Nanobody variants against a ClpX-type ZB domain

The target was a ClpX-type ZB domain-containing protein from a Candidatus Rokubacteria bacterium, and the sequence used may represent just one domain of it.

Target sequence: MIAKERVAAFLATQRPRSFCDECLARALGIDPSTAYRAAVKTGRAGSSVREYGVCSDCGESRLITRAAH

Starting nanobody (VHH): EVQLVESGGGVVQPGRSLRLSCAASGFTFSDYKMHWVRQAPGKGLEWIGNIYVLGSTDYNPSLKSLVTISRDDSTNTLYLQMNSLRAEDTAIYYCARGPRGFLDGRGVEGIDSWGKGTLVTVSS

The predicted pose of the binder on its target:
Amino acid sequence: MIAKERVAAFLATQRPRSFCDECLARALGIDPSTAYRAAVKTGRAGSSVREYGVCSDCGESRLITRAAH
Amino acid sequence: EVQLVESGGGVVQPGRSLRLSCAASGFTFSDYKMHWVRQAPGKGLEWIGNIYVLGSTDYNPSLKSLVTISRDDSTNTLYLQMNSLRAEDTAIYYCARGPRGFLDGRGVEGIDSWGKGTLVTVSS
């Protein structure tokens, strides 16, 4: 399963939670740059929203990704 | 009202292990990153580590081999396991809550609530 599909599936299980790239990387066991690119791809595909907000995992204000619905 | 109550402190011999607990109430514990911090006599605060909402941990590199942080969201309890205790580990140990939301500014260690602390004395 490619990284984009793993990110989308993870976000779907975590609704309505949102995550920064670093916390996505940690949760999925992938490096931060891979998590970043995958999260961008889920946003381009329309399955996620990328916006400035609070990461549900670390609590810091970051660019976050969440499932679109 | 946010409350954090540590327990499990006391006098222990060097080389022994000790597990501290922190009972949390007054907030949704499972939504918050949590921290352990300690203060040795006459010294400043020393961050021990944190545990994220999803359960991963970060530790102070100087303590990483000696400590383990865990959480039980079903009982609203934070734990600190300490192994191979040394005299220099004598301190007041505090449970602390990280902030959530837009109040979390960069450059802030991000602690908005503190427990009263529990004293651990490592003495032969």
């Amino acid at each position: 399963m490619i990284a984009k599909e793993r990110v989308a599936a993870f976000l779907a299980t975590q609704r309505p939670r949102s995550f920064c790239d670093e916390c996505l990387a940690r949760a999925l066991g992938i490096d931060p740059s891979t998590a970043y690119r995958a999260a961008v791809k889920t946003g381009r595909a329309g399955s996620s929203v990328r916006e400035y907000g609070v990461c549900s995992d670390c609590g810091e204000s970051r660019l976050i990704t969440r499932a679109a619905h | 009202e946010v409350q954090l109550v540590e327990s499990g402190g006391g006098v222990v011999q060097p080389g022994r292990s000790l597990r501290l607990s922190c009972a949390a109430s007054g907030f949704t514990f499972s939504d918050y990153k949590m921290h352990w911090v300690r203060q040795a006599p006459g010294k400043g605060l020393e961050w021990i580590g944190n545990i994220y909402v999803l359960g991963s941990t970060d530790y102070n590199p100087s303590l990483k081999s000696l400590v383990t942080i865990s959480r039980d969201d079903s009982t609203n309890t934070l734990y600190l396991q300490m192994n191979s205790l040394r005299a220099e580990d004598t301190a007041i140990y505090y449970c602390a809550r990280g902030p959530r939301g837009f109040l979390d500014g960069r450059g802030v260690e991000g602690i908005d609530s503190w427990g009263k602390g529990t004293l651990v004395t490592v003495s032969s």

The site centered on the target's Ser56, Asp57 and Cys58, a loop flanked by strand residues Val54 and Cys55 on one side and Gly59 to Arg62 on the other. It also took in loop residues Arg17 and Phe19 and helical residues such as Arg26. Numbering is sequential along each chain and follows no antibody scheme. Nothing was measured at the bench, so all structures and effects on binding here are a model's predictions. Each design was made from the best one so far, called the template, and compared with it.

1. Y52W, in CDR2, was computed to be strongly unfavorable. The binder's Tyr52 had rested against the target's Arg26, Asp57 and Cys58, bridging helix and loop, whereas the tryptophan variant could not be placed reliably. The larger indole may not fit that space, though without a trustworthy structure this is only an inference.

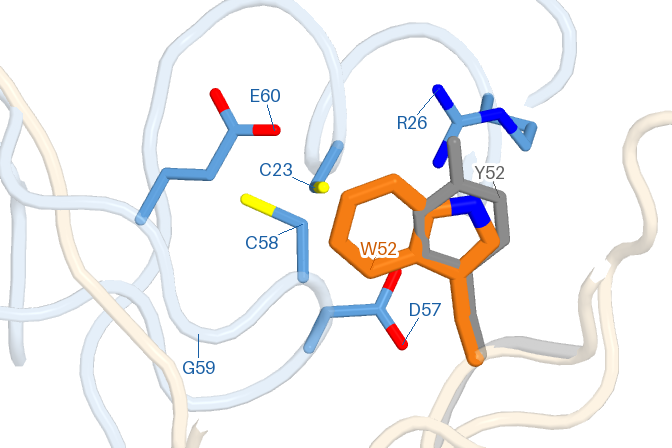
Y52W laid onto the template's pose near target Arg26, Asp57 and Cys58, with the old side chain gray, the new one orange and target residues blue. Each close-up shows one of several predicted models, with close polar atoms joined by dashes; the text follows the consensus of the predictions, so the two can differ.

2. R106Q, in CDR3, was also computed to be very unfavorable. The binder's Arg106 had made no consistent contact with the target, yet with glutamine there the model found no convincing complex. The contacts did not explain the loss.

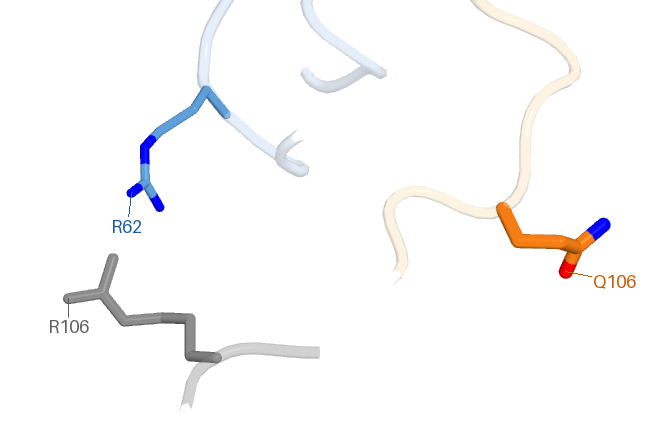
R106Q overlaid on the template's pose, with target Arg62.

3. R106Y was computed to be unfavorable by a similarly wide margin. An aromatic ring in place of the binder's arginine again left the binding mode uncertain. Since both replacements removed a positive charge, Arg106 may have supported the shape or charge balance of CDR3 without gripping the target itself.

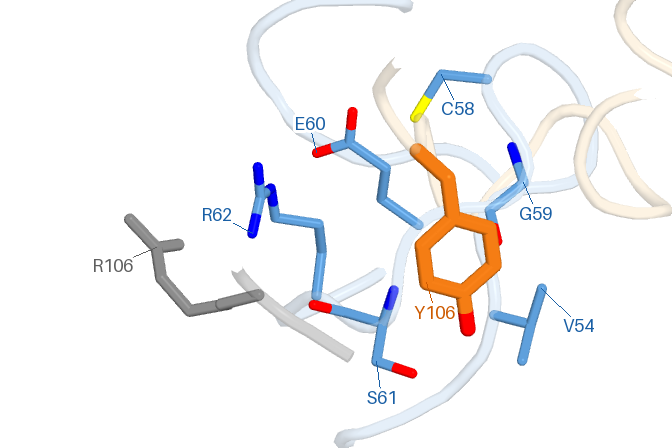
R106Y on the template's pose, with target Val54 and Cys58 through Arg62.

4. For V53F, in CDR2, the computed effect was strongly unfavorable. The binder's Val53 had nestled against the target's Ser56 and Asp57 while its backbone hydrogen bonded to Asp57. No dependable pose emerged with phenylalanine, perhaps because so large a ring kept the two backbones apart.

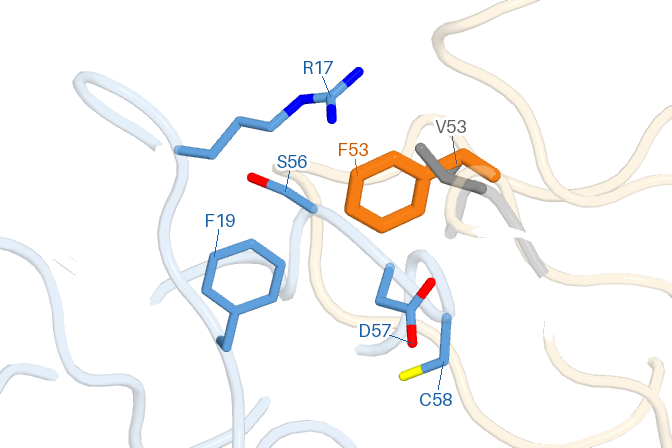
V53F superimposed on the template's pose beside target Phe19, Ser56 and Asp57.

5. D104S, in CDR3, was computed to be neutral, and the template stayed. The binder's Asp104 had only grazed the target's Glu60, and serine made no lasting contact. Taking an acid away from another acid might be expected to help, but no benefit appeared.

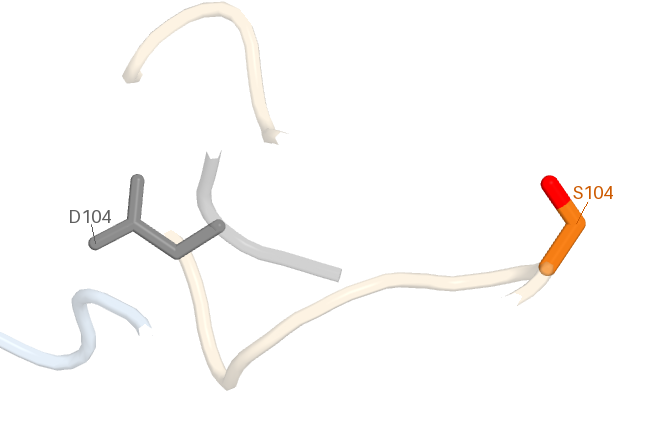
D104S with the old binder laid onto the new pose and no target residue close enough to draw.

6. D31P, in CDR1, was computed to be highly unfavorable. The binder's Asp31 had brushed the target's Arg17 and Ser56, and the proline variant had no well-defined placement. Such light contacts seem too little to explain the drop. Proline restricts the backbone and lacks an amide hydrogen, so it may have distorted the loop.

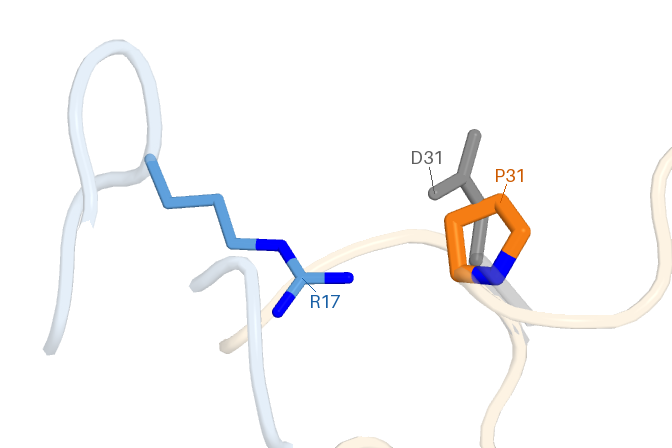
D31P laid onto the template's pose near target Arg17.

7. The CDR2 edit L54H was computed to be strongly unfavorable. The binder's Leu54 had lain against the target's Phe19 and Asp57, with a backbone hydrogen bond to the latter. With histidine, the model could not settle on a complex. A polar ring is plausibly a poor substitute for leucine's hydrophobic contact with Phe19.

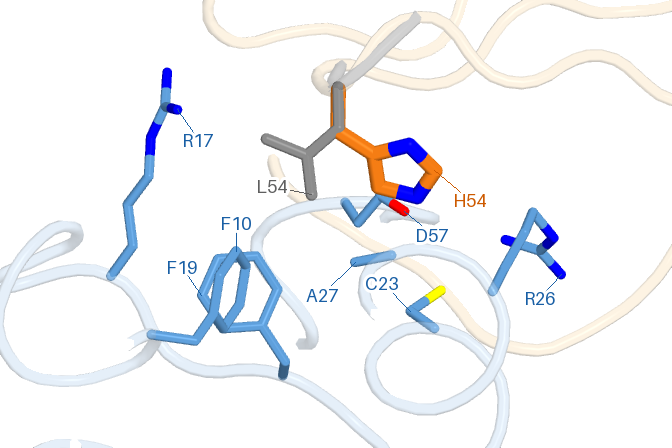
L54H on the template's pose among target Phe10, Phe19, Arg26 and Asp57.

8. K33M, in CDR1, was computed to be very unfavorable. The binder's Lys33 had leaned on the target's Cys58, hydrogen bonded to its backbone and formed a salt bridge with Glu60. Methionine gave no credible pose. It keeps a long, flexible chain but lacks the charged amine, which suggests that the amine mattered.

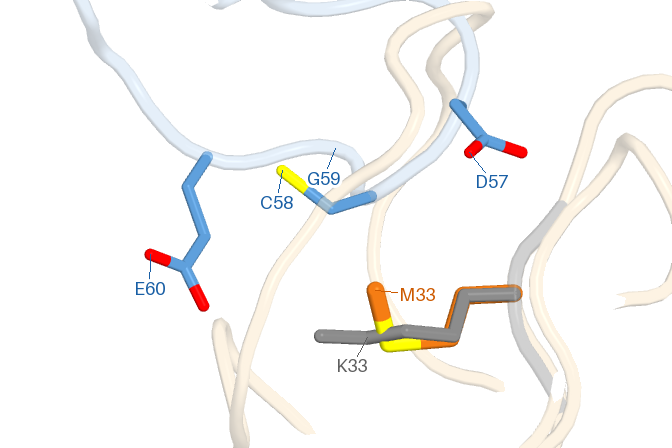
K33M overlaid on the template's pose beside target Asp57 through Glu60.

9. With Y52M, the computed outcome was again sharply unfavorable. The packing of the binder's Tyr52 against target Arg26, Asp57 and Cys58 gave way to an unresolved binding mode. Neither a larger aromatic nor a flexible hydrophobe had replaced tyrosine, so the site probably suited a flat ring of that particular size.

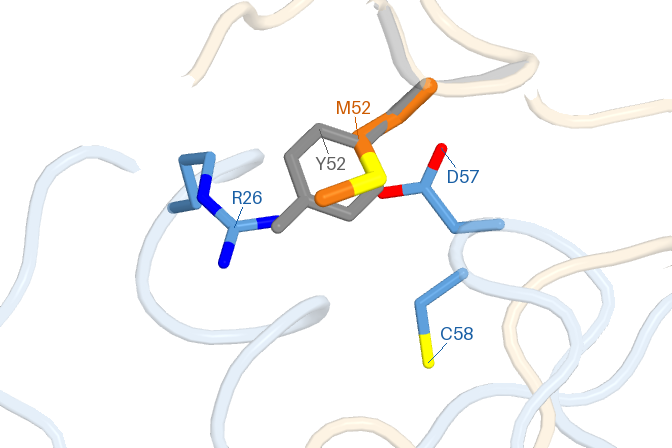
Y52M on the template's pose, with target Arg26, Asp57 and Cys58.

10. S30M, in CDR1, was computed to be favorable, and this design became the template. The binder's Ser30 had scarcely reached the target's Arg17, whereas Met30 hydrogen bonded to it through its backbone. The binder's Asp31 also gained a salt bridge with that arginine. Neither interaction used the methionine side chain, so the edit may have worked by repositioning CDR1.

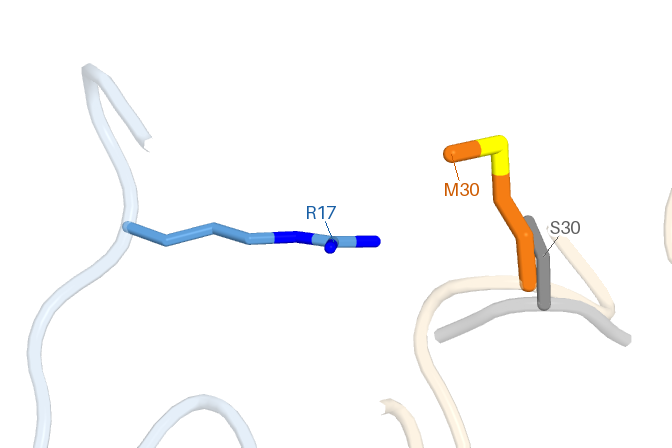
S30M shown with target Arg17.

11. R100G, in CDR3, was computed to make little difference and was not kept. The binder's Arg100 had packed against target Val54, while Gly100 instead made a backbone hydrogen bond to target Glu60, and the binder's Pro99 settled against target Gly59. However, hydrogen bonds from the binder's Lys33, Val53 and Gly101 to the target backbone at Cys58, Asp57 and Gly59, respectively, were lost. The gains and losses apparently cancelled.

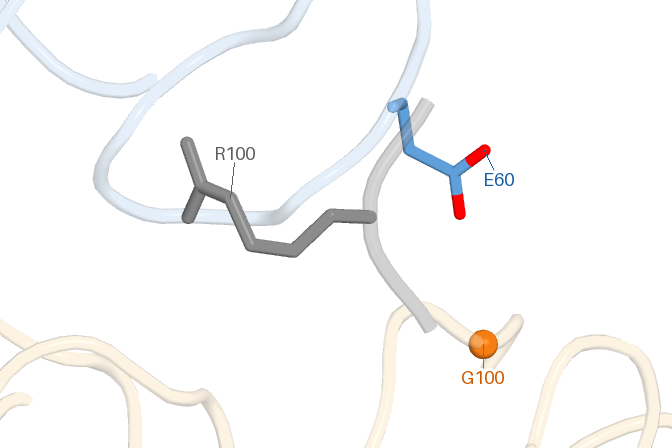
R100G near target Glu60, with the old binder laid onto the new pose.

12. D104L was computed to be unfavorable. In this template the binder's Asp104 sat near the like-charged target Glu60. Leucine removed that pairing but found no stable contact, and the binder's Gly105 lost its backbone hydrogen bond to Glu60. Because serine had been tolerated earlier, the cost more likely came from a bulky hydrophobe disturbing the loop than from losing the charge.

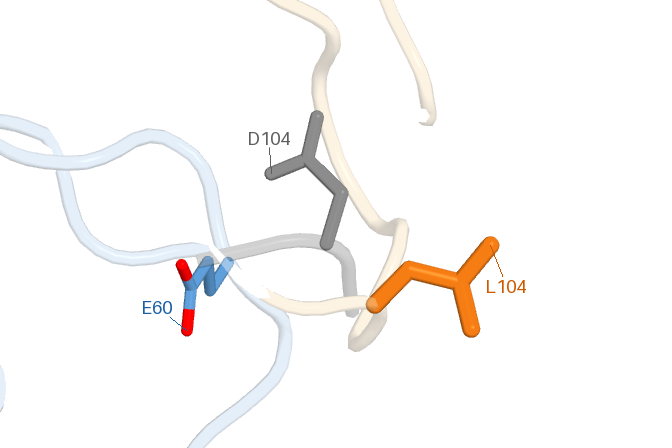
D104L shown with target Glu60.

13. K33G was computed to be heavily unfavorable. The binder's Lys33 no longer showed the Glu60 salt bridge in this template, but it still packed against target Cys58 and hydrogen bonded to its backbone. Without the side chain, no reliable complex was predicted. Taken with K33M, this pointed to a need for both lysine's reach and its polar tip.

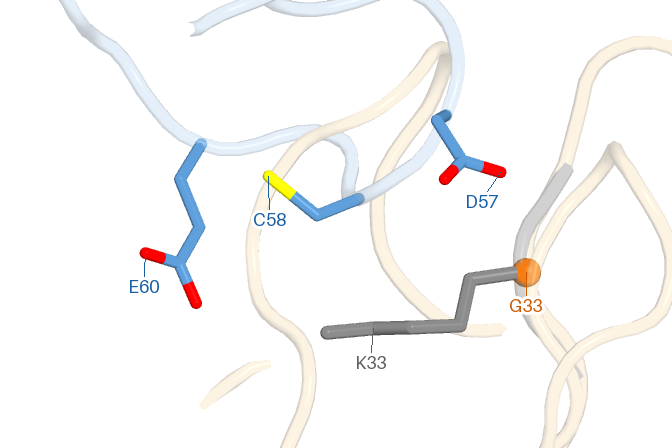
K33G laid onto the template's pose by target Asp57, Cys58 and Glu60.

14. P99A, in CDR3, was computed to be favorable and joined S30M in the template. Proline and alanine alike only skimmed the target's Gly59, and the backbone hydrogen bond from the binder's Met30 to target Arg17 disappeared. The contacts therefore did not account for the gain. One possibility is that removing proline's constraint let CDR3 sit more comfortably.

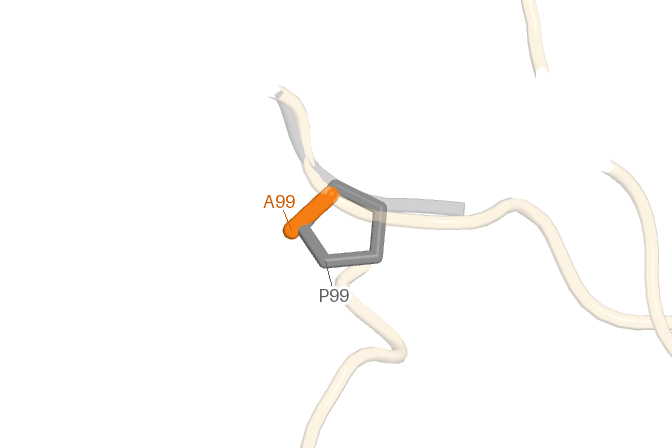
P99A, with no target residue near enough to be drawn.

15. For R100K, the computed effect was neutral, so arginine stayed. In the current template the binder's Arg100 made only glancing contact with target Val54 and Gly59, and lysine did the same. Given the earlier glycine result, this side chain seemed to contribute little on balance.

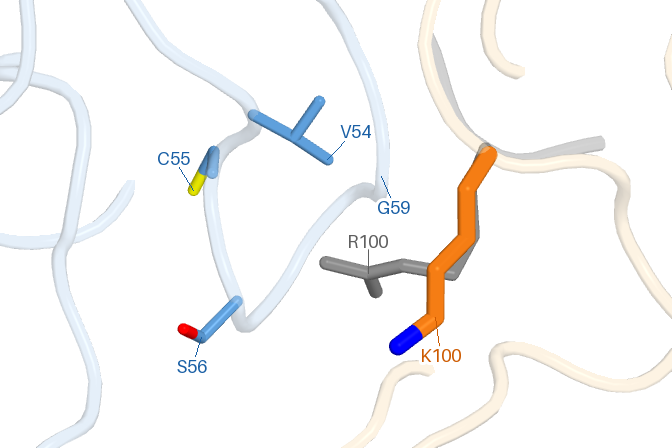
R100K beside target Val54, Cys55, Ser56 and Gly59.

16. L54G was computed to be strongly unfavorable. Glycine removed the binder side chain that had covered target Phe19 and Asp57, and the variant could not be positioned with confidence. In principle glycine could still make the backbone hydrogen bond to Asp57, so this result, like L54H, suggested that leucine's nonpolar bulk was needed.

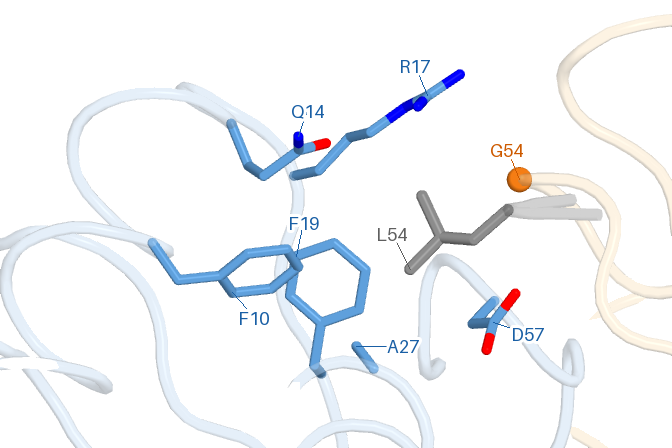
L54G on the template's pose among target Phe10, Phe19, Ala27 and Asp57.

17. L103K, in CDR3, was computed to be about even with the template and was not carried forward. The binder's Leu103 had rested on target Ser61, while lysine held no regular contact. Elsewhere, the binder's Met30 regained its backbone hydrogen bond to target Arg17. The lost packing may have been minor, or offset by that bond.

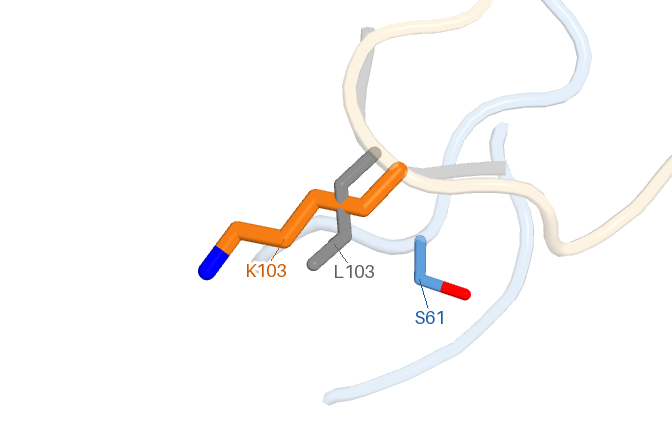
L103K shown with target Ser61.

18. F102V, in CDR3, was computed to be favorable and was kept. The binder's Val102 preserved the backbone-to-backbone hydrogen bond that Phe102 had made with target Ser61, and neighboring Leu103 gained a backbone hydrogen bond to target Arg62. Valine is smaller and favors extended conformations, which may have helped CDR3 lie along the target strand.

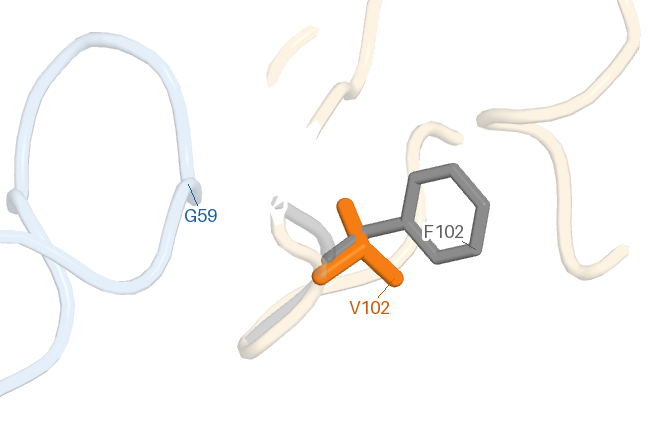
F102V shown with target Gly59.

The best design overall was S30M/P99A/F102V, which was computed to be far more favorable than the start and had a confidently predicted interface.

Final sequence: EVQLVESGGGVVQPGRSLRLSCAASGFTFMDYKMHWVRQAPGKGLEWIGNIYVLGSTDYNPSLKSLVTISRDDSTNTLYLQMNSLRAEDTAIYYCARGARGVLDGRGVEGIDSWGKGTLVTVSS

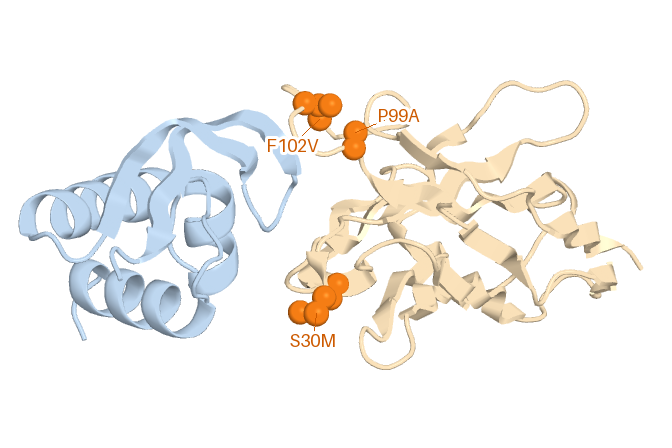
The whole final complex, with the target pale blue, the binder pale orange and the S30M/P99A/F102V side chains as orange spheres.

The predictions favored a binder that held the target's Ser56 to Cys58 loop with closely fitted side chains. On the binder, that meant Lys33 reaching the backbone of target Cys58, Tyr52 spanning target Arg26 and the loop, a compact Val53 beside target Asp57, and a hydrophobic Leu54 against target Phe19 and, in the final complex, Phe10. The binder's Ser56, which was never varied, also hydrogen bonded to target Arg26.

Around that core, the predictions favored loops that presented their backbone to the target. In CDR1, the Met30 backbone and the acidic Asp31 engaged target Arg17. In CDR3, alanine at 99 and valine at 102 were preferred, and the backbone of Gly101, Val102, Leu103 and Gly105 hydrogen bonded along the target's Gly59 to Arg62 strand. Binder positions 100 and 103 tolerated the replacements tried, and 104 accepted serine.

The binder edits to avoid, by these predictions, were removing the amine at 33, swapping Tyr52 for tryptophan or methionine, putting a large ring at 53, replacing Leu54 with histidine or glycine, and introducing proline at 31 or leucine at 104. Arg106 was also best left in place, even though it had no steady partner on the target.